Designing a minibinder for a Brevundimonas outer membrane beta-barrel protein

The target was an outer membrane beta-barrel protein from Brevundimonas.

Target sequence: MRLHSTLIALALAAAAAAPASVAQAQSGTFNFAVGAGSDNRQRDISKSEGKAYTWGRGTWNSDSNRFYAQAAYETLDMGGADLGLAAFTGIRQEVLGWNGDFQVSYKALVDANAGFDDETYEAKIDLTRTFGTTRTRLRAEYSPDGLGVTEEWVWVSAYAAYPLTRTLSVSGEIGYRDQENNVSYVGANIGATYAITPKLGVDVRWHGTDADIPVKAHKDSVVAGLTYSF

Starting binder sequence: SSAEEFAKLTEAITALLASDSDSDSDSEEVEEAEESLLSIFSLEALEDFLIIAKFASSLNPDKRVDNLVKTFEKLVKRKQ

Computed backbone of the complex, before any changes:
């Protein structure tokens, strides 16, 4: 793990605080979270070469909770960059008994190597629904041009979570990434989340893919993470 | 509010990690940061921050992060 990444994450959390002060005077609500983990996994593959990372996120929600915007940072190890920034906006809408979330985002890598494609736009649809005590989510994501060598890609996944106790839940996800100019794969994860306090949680989760390539990003990993929510 | 809490935590951590400041010119700023954390955050929140700091230190051994752990240990003790 890199000292530089930890300090950048904390400094960028400071930069995110200024909008929070201004937002106190505006309508809507703000939610913030920060965290750290042993391996930065997204869609089951590592964005940190299997190394530890930190992240932060702030979200504004309109009074009706219909519209939202987010800004986030994360430390990573991609194309020479150790920091990623993201902005998101979306609409929440019920669809046929499911809670829908329709999002677009912009993501950028800071100081990536020359020639590495260091920015991307993504779209995401989440449909969530609870059946009894089991929370489920169907997800689809798309980008016309991914980071680095990845071109057009799609991700689809199904997720379920079950509360074993008031503070302990188990969850899993399986998905498929179809992409141009990079390997397509099935990814899966399963793990448990525990509320240490009302605002502090820990997650332990196995990730794996079926890709037959000898890179650390696709290697199975058990990831531990902590999240603090304001 | 959670926005104010986040802003104060961020400001205080930045001041504490403004690092290399082994000089006295930063000592008043550090004291203000510590007092702000004590005034804003409950014992439970400071204990949570200590847990996170210790986790970060275990992932990335570094003098600045270790000093952050010591600072939160001090603040938890003062709040008790």
């Amino acid at each position: 793990m890199r000292l530089h990444s930890t300090l950048i994450a904390l400094a960028l959390a400071a930069a995110a605080a200024a909008p929070a002060s201004v937002a106190q005077a505006q309508s809507g609500t703000f939610n913030f979270a920060v965290g750290a983990g042993s391996d930065n996994r997204q869609r089951d593959i590592s964005k940190s070469e299997g190394k530890a990372y930190t992240w932060g996120r702030g979200t504004w929600n309109s009074d009706s909770n219909r519209f939202y915007a987010q800004a986030a940072y994360e430390t990573l190890d991609m194309g020479g960059a150790d920091l990623g920034l993201a902005a998101f906006t979306g609409i929440r809408q019920e669809v046929l008994g499911w809670n829908g979330d329709f999002q677009v985002s912009y993501k950028a890598l800071v100081d990536a190597n020359a020639g590495f494609d260091d920015e991307t736009y993504e779209a995401k649809i989440d449909l969530t629904r609870t059946f009894g005590t089991t929370r489920t989510r169907l997800r689809a994501e798309y980008s016309p041009d991914g980071l680095g060598v990845t071109e057009e890609w799609v991700w689809v996944s199904a997720y379920a979570a079950y509360p074993l106790t008031r503070t302990l839940s188990v969850s899993g996800e399986i998905g498929y990434r179809d992409q141009e100019n990079n390997v397509s794969y099935v990814g899966a994860n399963i793990g448990a989340t525990y509320a240490i306090t009302p605002k502090l949680g820990v997650d332990v989760r196995w990730h794996g893919t079926d890709a037959d390539i000898p890179v650390k990003a696709h290697k199975d990993s058990v990831v531990a993470g902590l999240t603090y929510s304001f | 509010s959670s926005a104010e809490e986040f802003a104060k935590l961020t400001e205080a951590i930045t001041a504490l990690l403004a690092s290399d400041s082994d000089s006295d010119s930063d000592s008043e700023e550090v004291e203000e940061a510590e007092e702000s954390l004590l005034s804003i955050f409950s014992l439970e929140a400071l204990e949570d921050f200590l847990i996170i700091a210790k986790f970060a230190s275990s992932l990335n051994p570094d003098k600045r992060v270790d000093n952050l752990v010591k600072t939160f240990e001090k603040l938890v003790k003062r709040k008790q």

All structures and binding outcomes here were computed rather than measured, with each verdict resting on how a predicted interface was rated.

The first round introduced T10N in the binder's first helix, a substitution predicted to favor binding to the target. Thr10 had rested against the target's Ala14, whereas Asn10 lay against Leu12 in the same helical stretch. Asparagine reaches a little farther with its polar group, which may have suited this spot, though the change of neighbor alone did not explain the gain. The variant became the parent sequence.

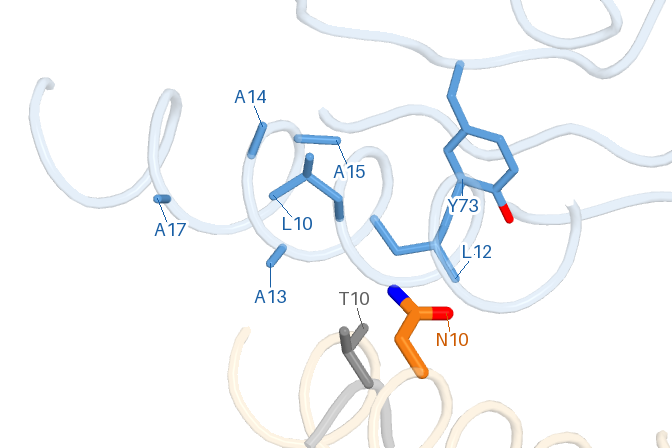
T10N, with the old side chain in gray, the new one in orange and target residues, including Leu12, Ala14 and Tyr73, in blue. These views use one predicted model apiece and draw its polar contacts as dashes; the description keeps to bonds found in a majority of the models.

When L59Q was introduced in the third helix, the predicted verdict was essentially no change. Leu59 had touched the target's Gly37, Ser38 and Ala52, while Gln59 kept only Ser38. The leucine's extra contacts apparently counted for little, and the parent sequence stayed as it was.

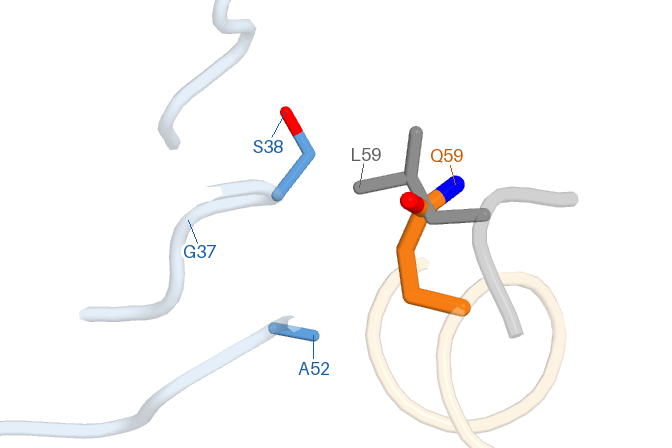
L59Q near the target's Gly37, Ser38 and Ala52.

The N10L variant, built next from the parent sequence, was predicted to be a much weaker binder. Asn10 had sat beside the target's Leu12, but with leucine in its place the binder could not be positioned reliably. Despite that greasy neighbor, the position seemed to prefer a polar side chain such as asparagine or the original threonine.

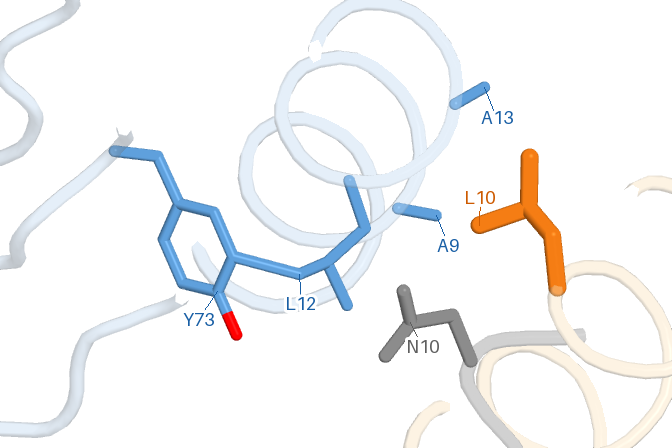
N10L laid onto the parent's pose, near the target's Ala9, Leu12, Ala13 and Tyr73.

Once F6V was introduced in the first helix, the modelled interaction weakened sharply. Phe6 had nestled among the target's Ala15, Ala16, Phe32, Val34 and Phe230, linking a helical segment to the barrel. Valine is hydrophobic too, but probably too short to span that space, and the variant had no dependable binding arrangement.

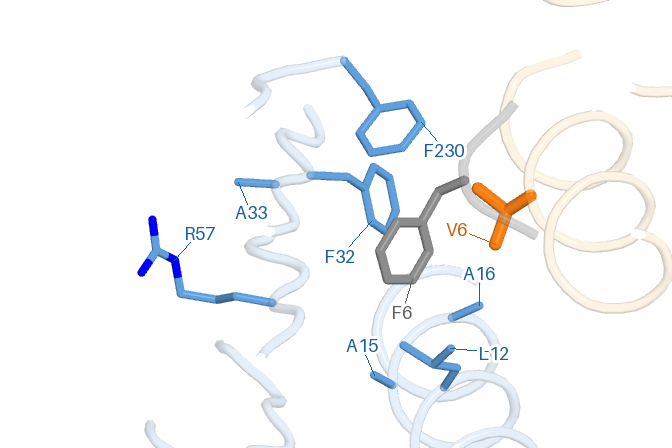
F6V laid onto the parent's pose, near the target's Ala15, Ala16, Phe32 and Phe230.

F55L, in the third helix, was predicted to strongly disfavor binding. Phe55 had covered the target's Ala36, Gly37, Ala224, Gly225 and Leu226, and with leucine the placement of the binder became uncertain. Alanines and glycines leave a low, flat patch on a sheet, which a broad ring can plausibly cover better than a branched side chain.

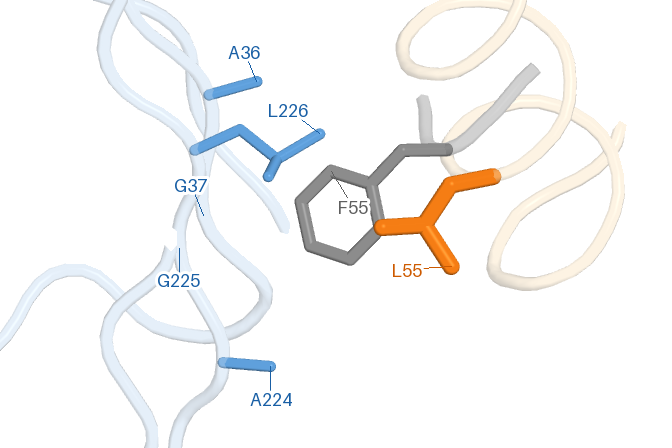
F55L laid onto the parent's pose, near the target's Ala36, Gly37, Ala224, Gly225 and Leu226.

With S2A, at the start of the first helix, the computed verdict was severe impairment. Ser2 had touched the target's Phe230, and the alanine variant found no convincing position on the target. That contact hardly accounted for so large an effect. The lost hydroxyl may have mattered, since polar side chains often stabilize the beginning of a helix.

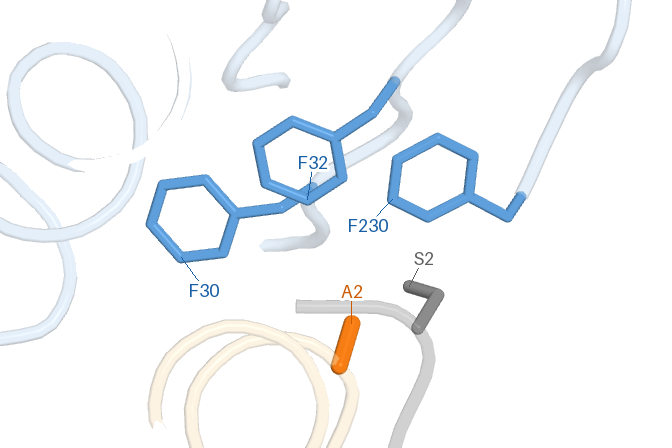
S2A near the target's Phe30, Phe32 and Phe230.

The I40T variant, altered in the second helix, came out as a stronger predicted binder than the parent sequence. Neither Ile40 nor Thr40 made consistent contact with the target, but the binder settled into a different position. The benefit was presumably indirect, as the contacts offered no explanation. I40T joined T10N in the parent sequence.

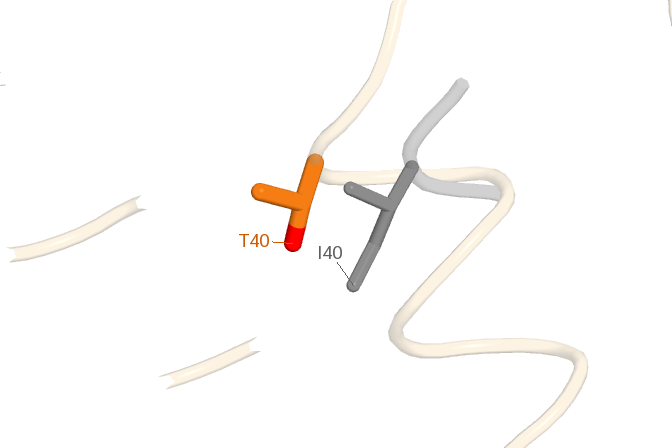
I40T, with no target residue close enough to be drawn.

After F6D was introduced, the predicted interaction became far weaker. Phe6 had still occupied the site formed by the target's Ala15, Ala16, Phe32, Val34 and Phe230, and the aspartate variant could not be docked with any certainty. A short, charged side chain likely both underfilled the site and lacked a partner there.

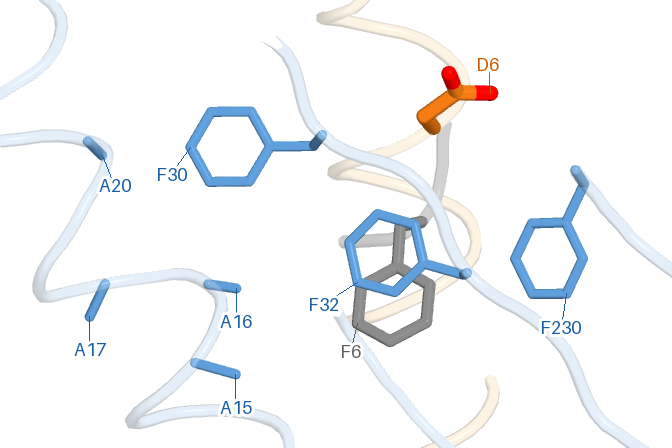
F6D near the target's Ala15, Ala16, Phe32 and Phe230.

F6M, at the same position, was also computed to weigh heavily against binding. The phenylalanine's contacts with the target's helix and barrel gave way to an unresolved arrangement. Methionine is long, flexible and nonpolar, so the result suggested that the site needed the shape of a rigid ring as well as hydrophobicity.

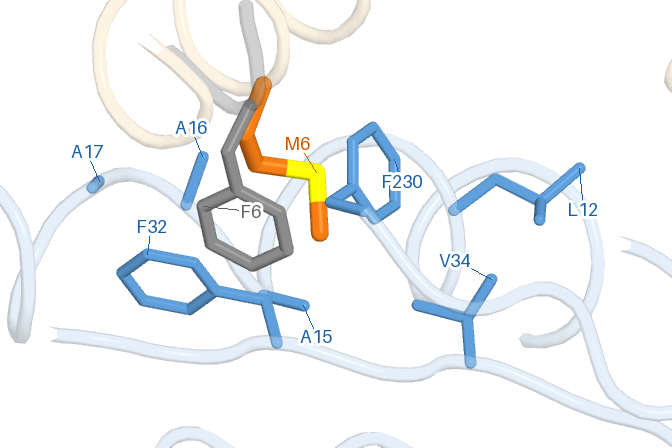
F6M near the target's Ala15, Ala16, Phe32, Val34 and Phe230.

For F6W, the predicted verdict was a large impairment. Trp6 did sit in the site, retaining the target's Ala16, Phe32, Val34 and Phe230 while losing Ala15 and reaching Gly56. An aromatic ring alone was evidently not enough. The bulkier indole may have distorted a fit that matched phenylalanine closely, and Phe6 was retained.

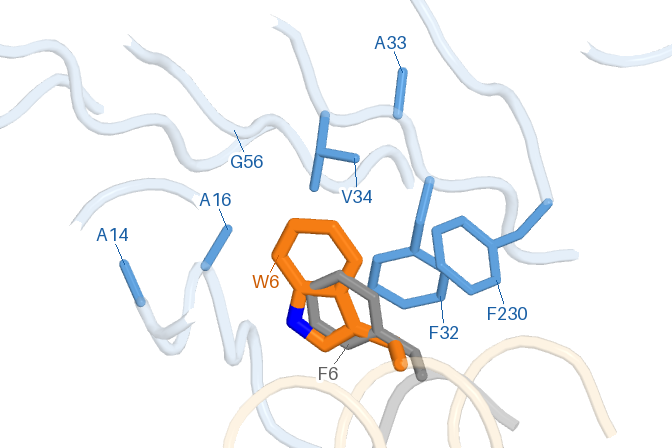
F6W near the target's Ala16, Phe32, Val34, Gly56 and Phe230.

The F49L variant, changed in the third helix, was modelled as much the weaker binder. Phe49 had leaned against the target's Tyr228, and with leucine no trustworthy complex emerged. The pairing of aromatic rings may have been worth more than its modest extent implied, or Phe49 may also have supported the binder's own fold.

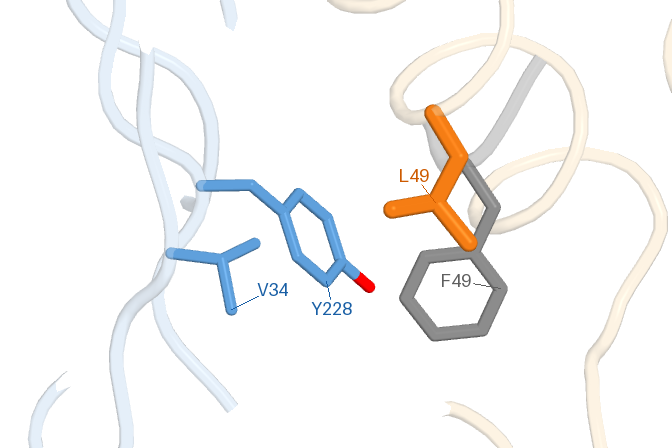
F49L near the target's Val34 and Tyr228.

Once L59Q was introduced again, now in a parent sequence carrying I40T, the predicted interaction strengthened. Leu59 had touched the target's Ser38 and Ala52, and Gln59 again kept only Ser38. This time the binder moved, bringing its Asn10 against the target's Leu12, with a hydrogen bond to that residue's backbone. The binder's Thr14 also bonded to the backbone of the target's Ala9, while Phe55 left the target's Gly225.

The gain plausibly came from this repositioning, and it showed how a neutral substitution could become useful in a different background. L59Q was carried forward.

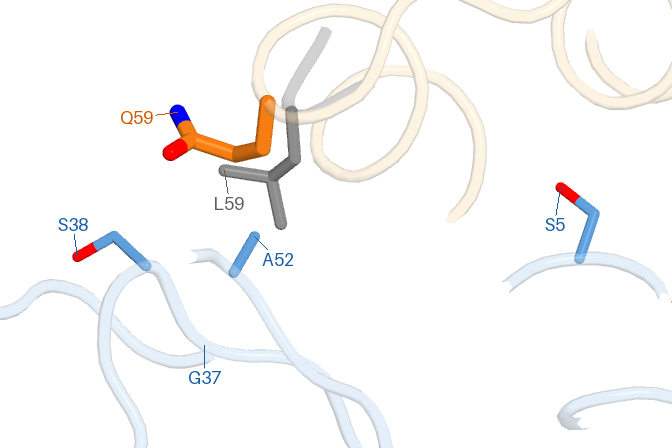
L59Q near the target's Ser5, Gly37, Ser38 and Ala52.

E5D, in the first helix, was predicted to disfavor binding by a wide margin. Both Glu5 and Asp5 touched the target's Phe230, but in the variant Phe6 lost the target's Ala15 and Phe55 picked up Ser38. These small differences did not clearly explain the drop. With charge preserved, aspartate's shorter reach or its lower tendency to form a helix could have been responsible.

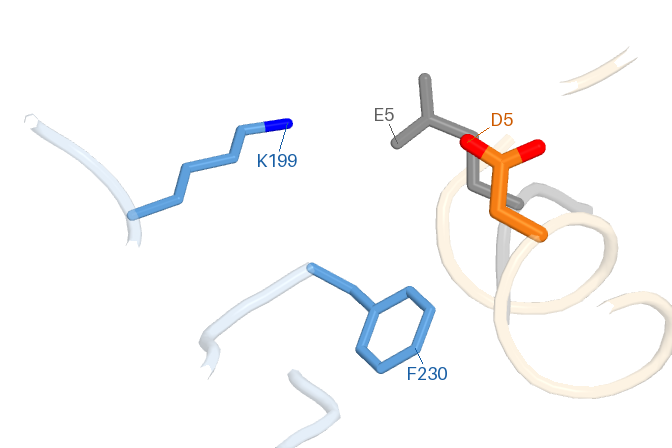
E5D near the target's Lys199 and Phe230.

When A56L was introduced in the third helix, the computed verdict was a large improvement. Ala56 had made no lasting contact, whereas Leu56 reached the target's Ala36 and Thr54. The longer nonpolar side chain likely filled a vacant space and extended the patch covered by its neighbor, Phe55.

Elsewhere, Phe55 gained the target's Ser38, Phe6 lost Ala15, and Asn10 gave up its hydrogen bond to the backbone of Leu12. The Phe55 and Phe6 changes had also accompanied E5D, so they probably decided neither outcome. A56L entered the parent sequence.

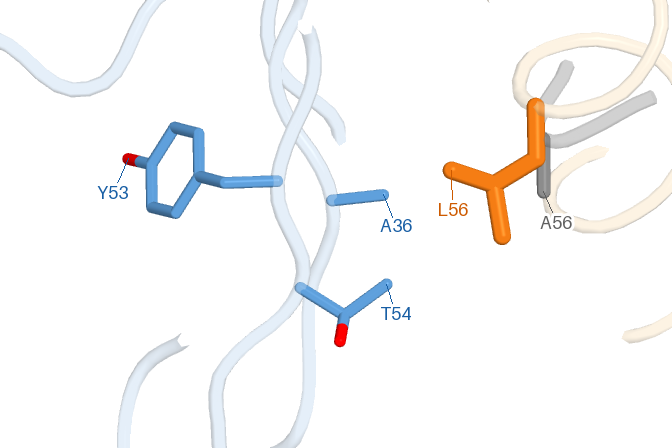
A56L near the target's Ala36, Tyr53 and Thr54.

The A7R variant was predicted to be neither appreciably stronger nor weaker than the parent sequence. Ala7, in the first helix, had touched the target's Ala16, while Arg7 formed no stable contact. The position seemed peripheral enough for a long, charged side chain to point away harmlessly. The substitution was not kept.

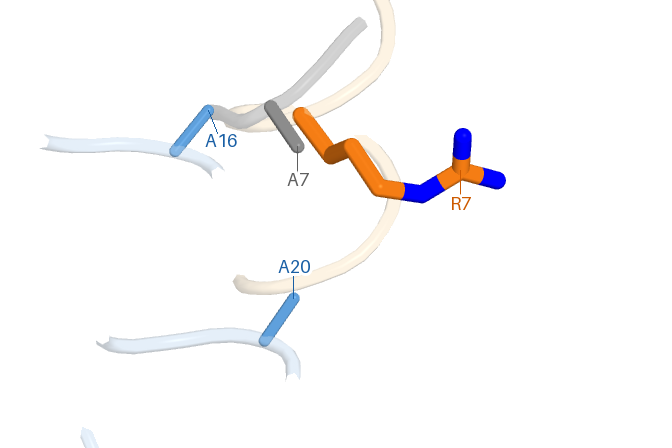
A7R near the target's Ala16 and Ala20.

With Q59H introduced, the modelled interaction persisted almost unaltered. His59 lay against the target's Ser38 just as Gln59 had, and the binder's Arg64 gained a contact with the target's Ser5. Either polar side chain appeared adequate beside this loop, and glutamine stayed.

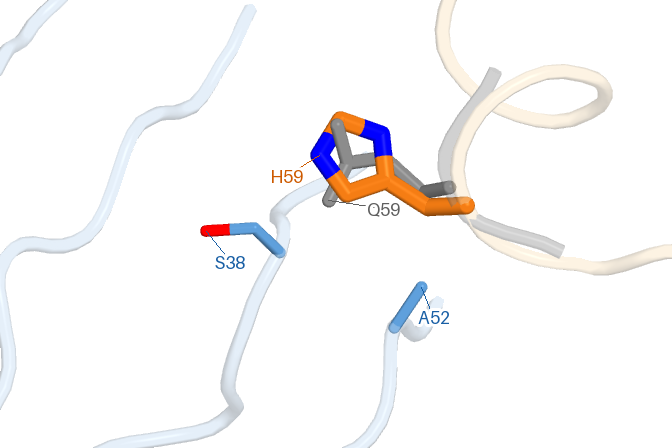
Q59H near the target's Ser38 and Ala52.

S2N had a roughly neutral influence on predicted binding. Asn2 preserved the serine's contact with the target's Phe230, added Phe32 and formed a hydrogen bond to the backbone of Phe30, all without a net benefit. Alongside the S2A result, this suggested that a small polar side chain mattered more here than extra contacts. The parent sequence kept Ser2.

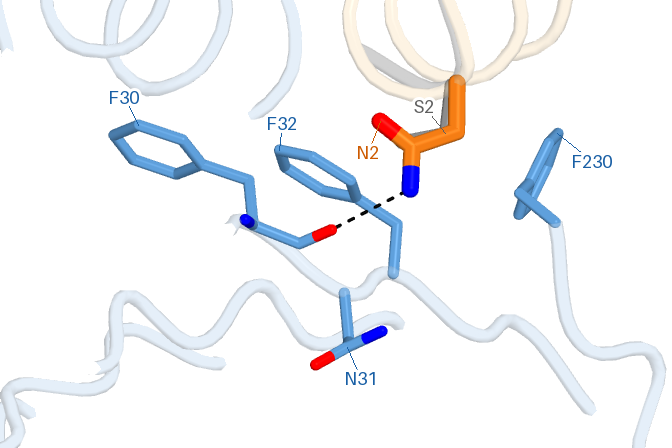
S2N near the target's Phe30, Asn31, Phe32 and Phe230.

When E5I was introduced, the predicted verdict was a steep impairment. Glu5 had rested against the target's Phe230, yet the more hydrophobic isoleucine left the binder without a well-defined position. Considered with E5D, this pointed to a need for both length and charge. Glu5 had formed a salt bridge with the target's Lys199 in the starting design, but the parent sequence lacked that bridge, so the reason remained uncertain.

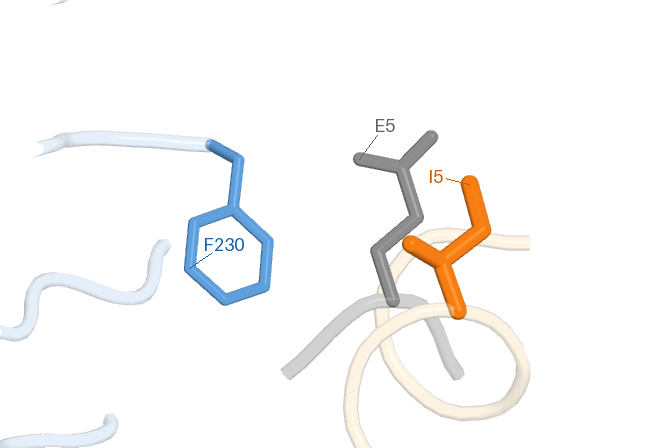
E5I near the target's Phe230.

The best design overall carried T10N, I40T, A56L and L59Q. It was predicted to bind far better than the starting design, and its interface was modelled with confidence.

Final binder sequence: SSAEEFAKLNEAITALLASDSDSDSDSEEVEEAEESLLSTFSLEALEDFLIIAKFLSSQNPDKRVDNLVKTFEKLVKRKQ

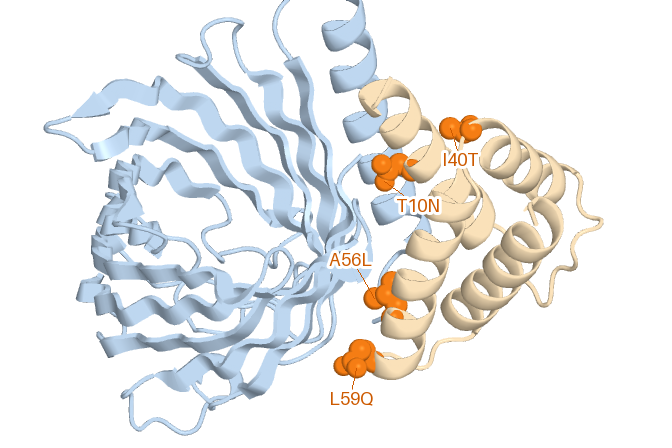
The whole final complex, with the target in pale blue, the binder in pale orange and the side chains that differ from the start as orange spheres.

For this target, the predictions favored a binder that laid two helices against a largely hydrophobic surface. In the first helix, they favored phenylalanine at position 6, among the target's Ala16, Phe32, Val34 and Phe230, over every smaller, larger or charged replacement tried. Around it they preferred polar residues: serine or asparagine at position 2, glutamate at 5 and asparagine at 10. In the final model, Asn10 hydrogen-bonded to the target's Tyr73, and Thr14 to the backbone of the target's Ala9.

In the third helix, the predictions favored Phe49 against the target's Tyr228, Phe55 across the flat patch around Ala36, Gly37 and Ala224, and Leu56 reaching Ala36 and Thr54. The binder's Asp48 hydrogen-bonded to the target's Thr197, and Ile51 and Ile52 met the target's Leu200, although those positions were never varied. Glutamine or histidine suited position 59 once Thr40, itself outside the interface, was in place.

The predictions argued against trading the interface phenylalanines for aliphatic side chains, shortening Glu5, or putting nonpolar residues at positions 2, 5 and 10. The largest predicted gain came from enlarging an alanine that faced the barrel but had fallen short of it.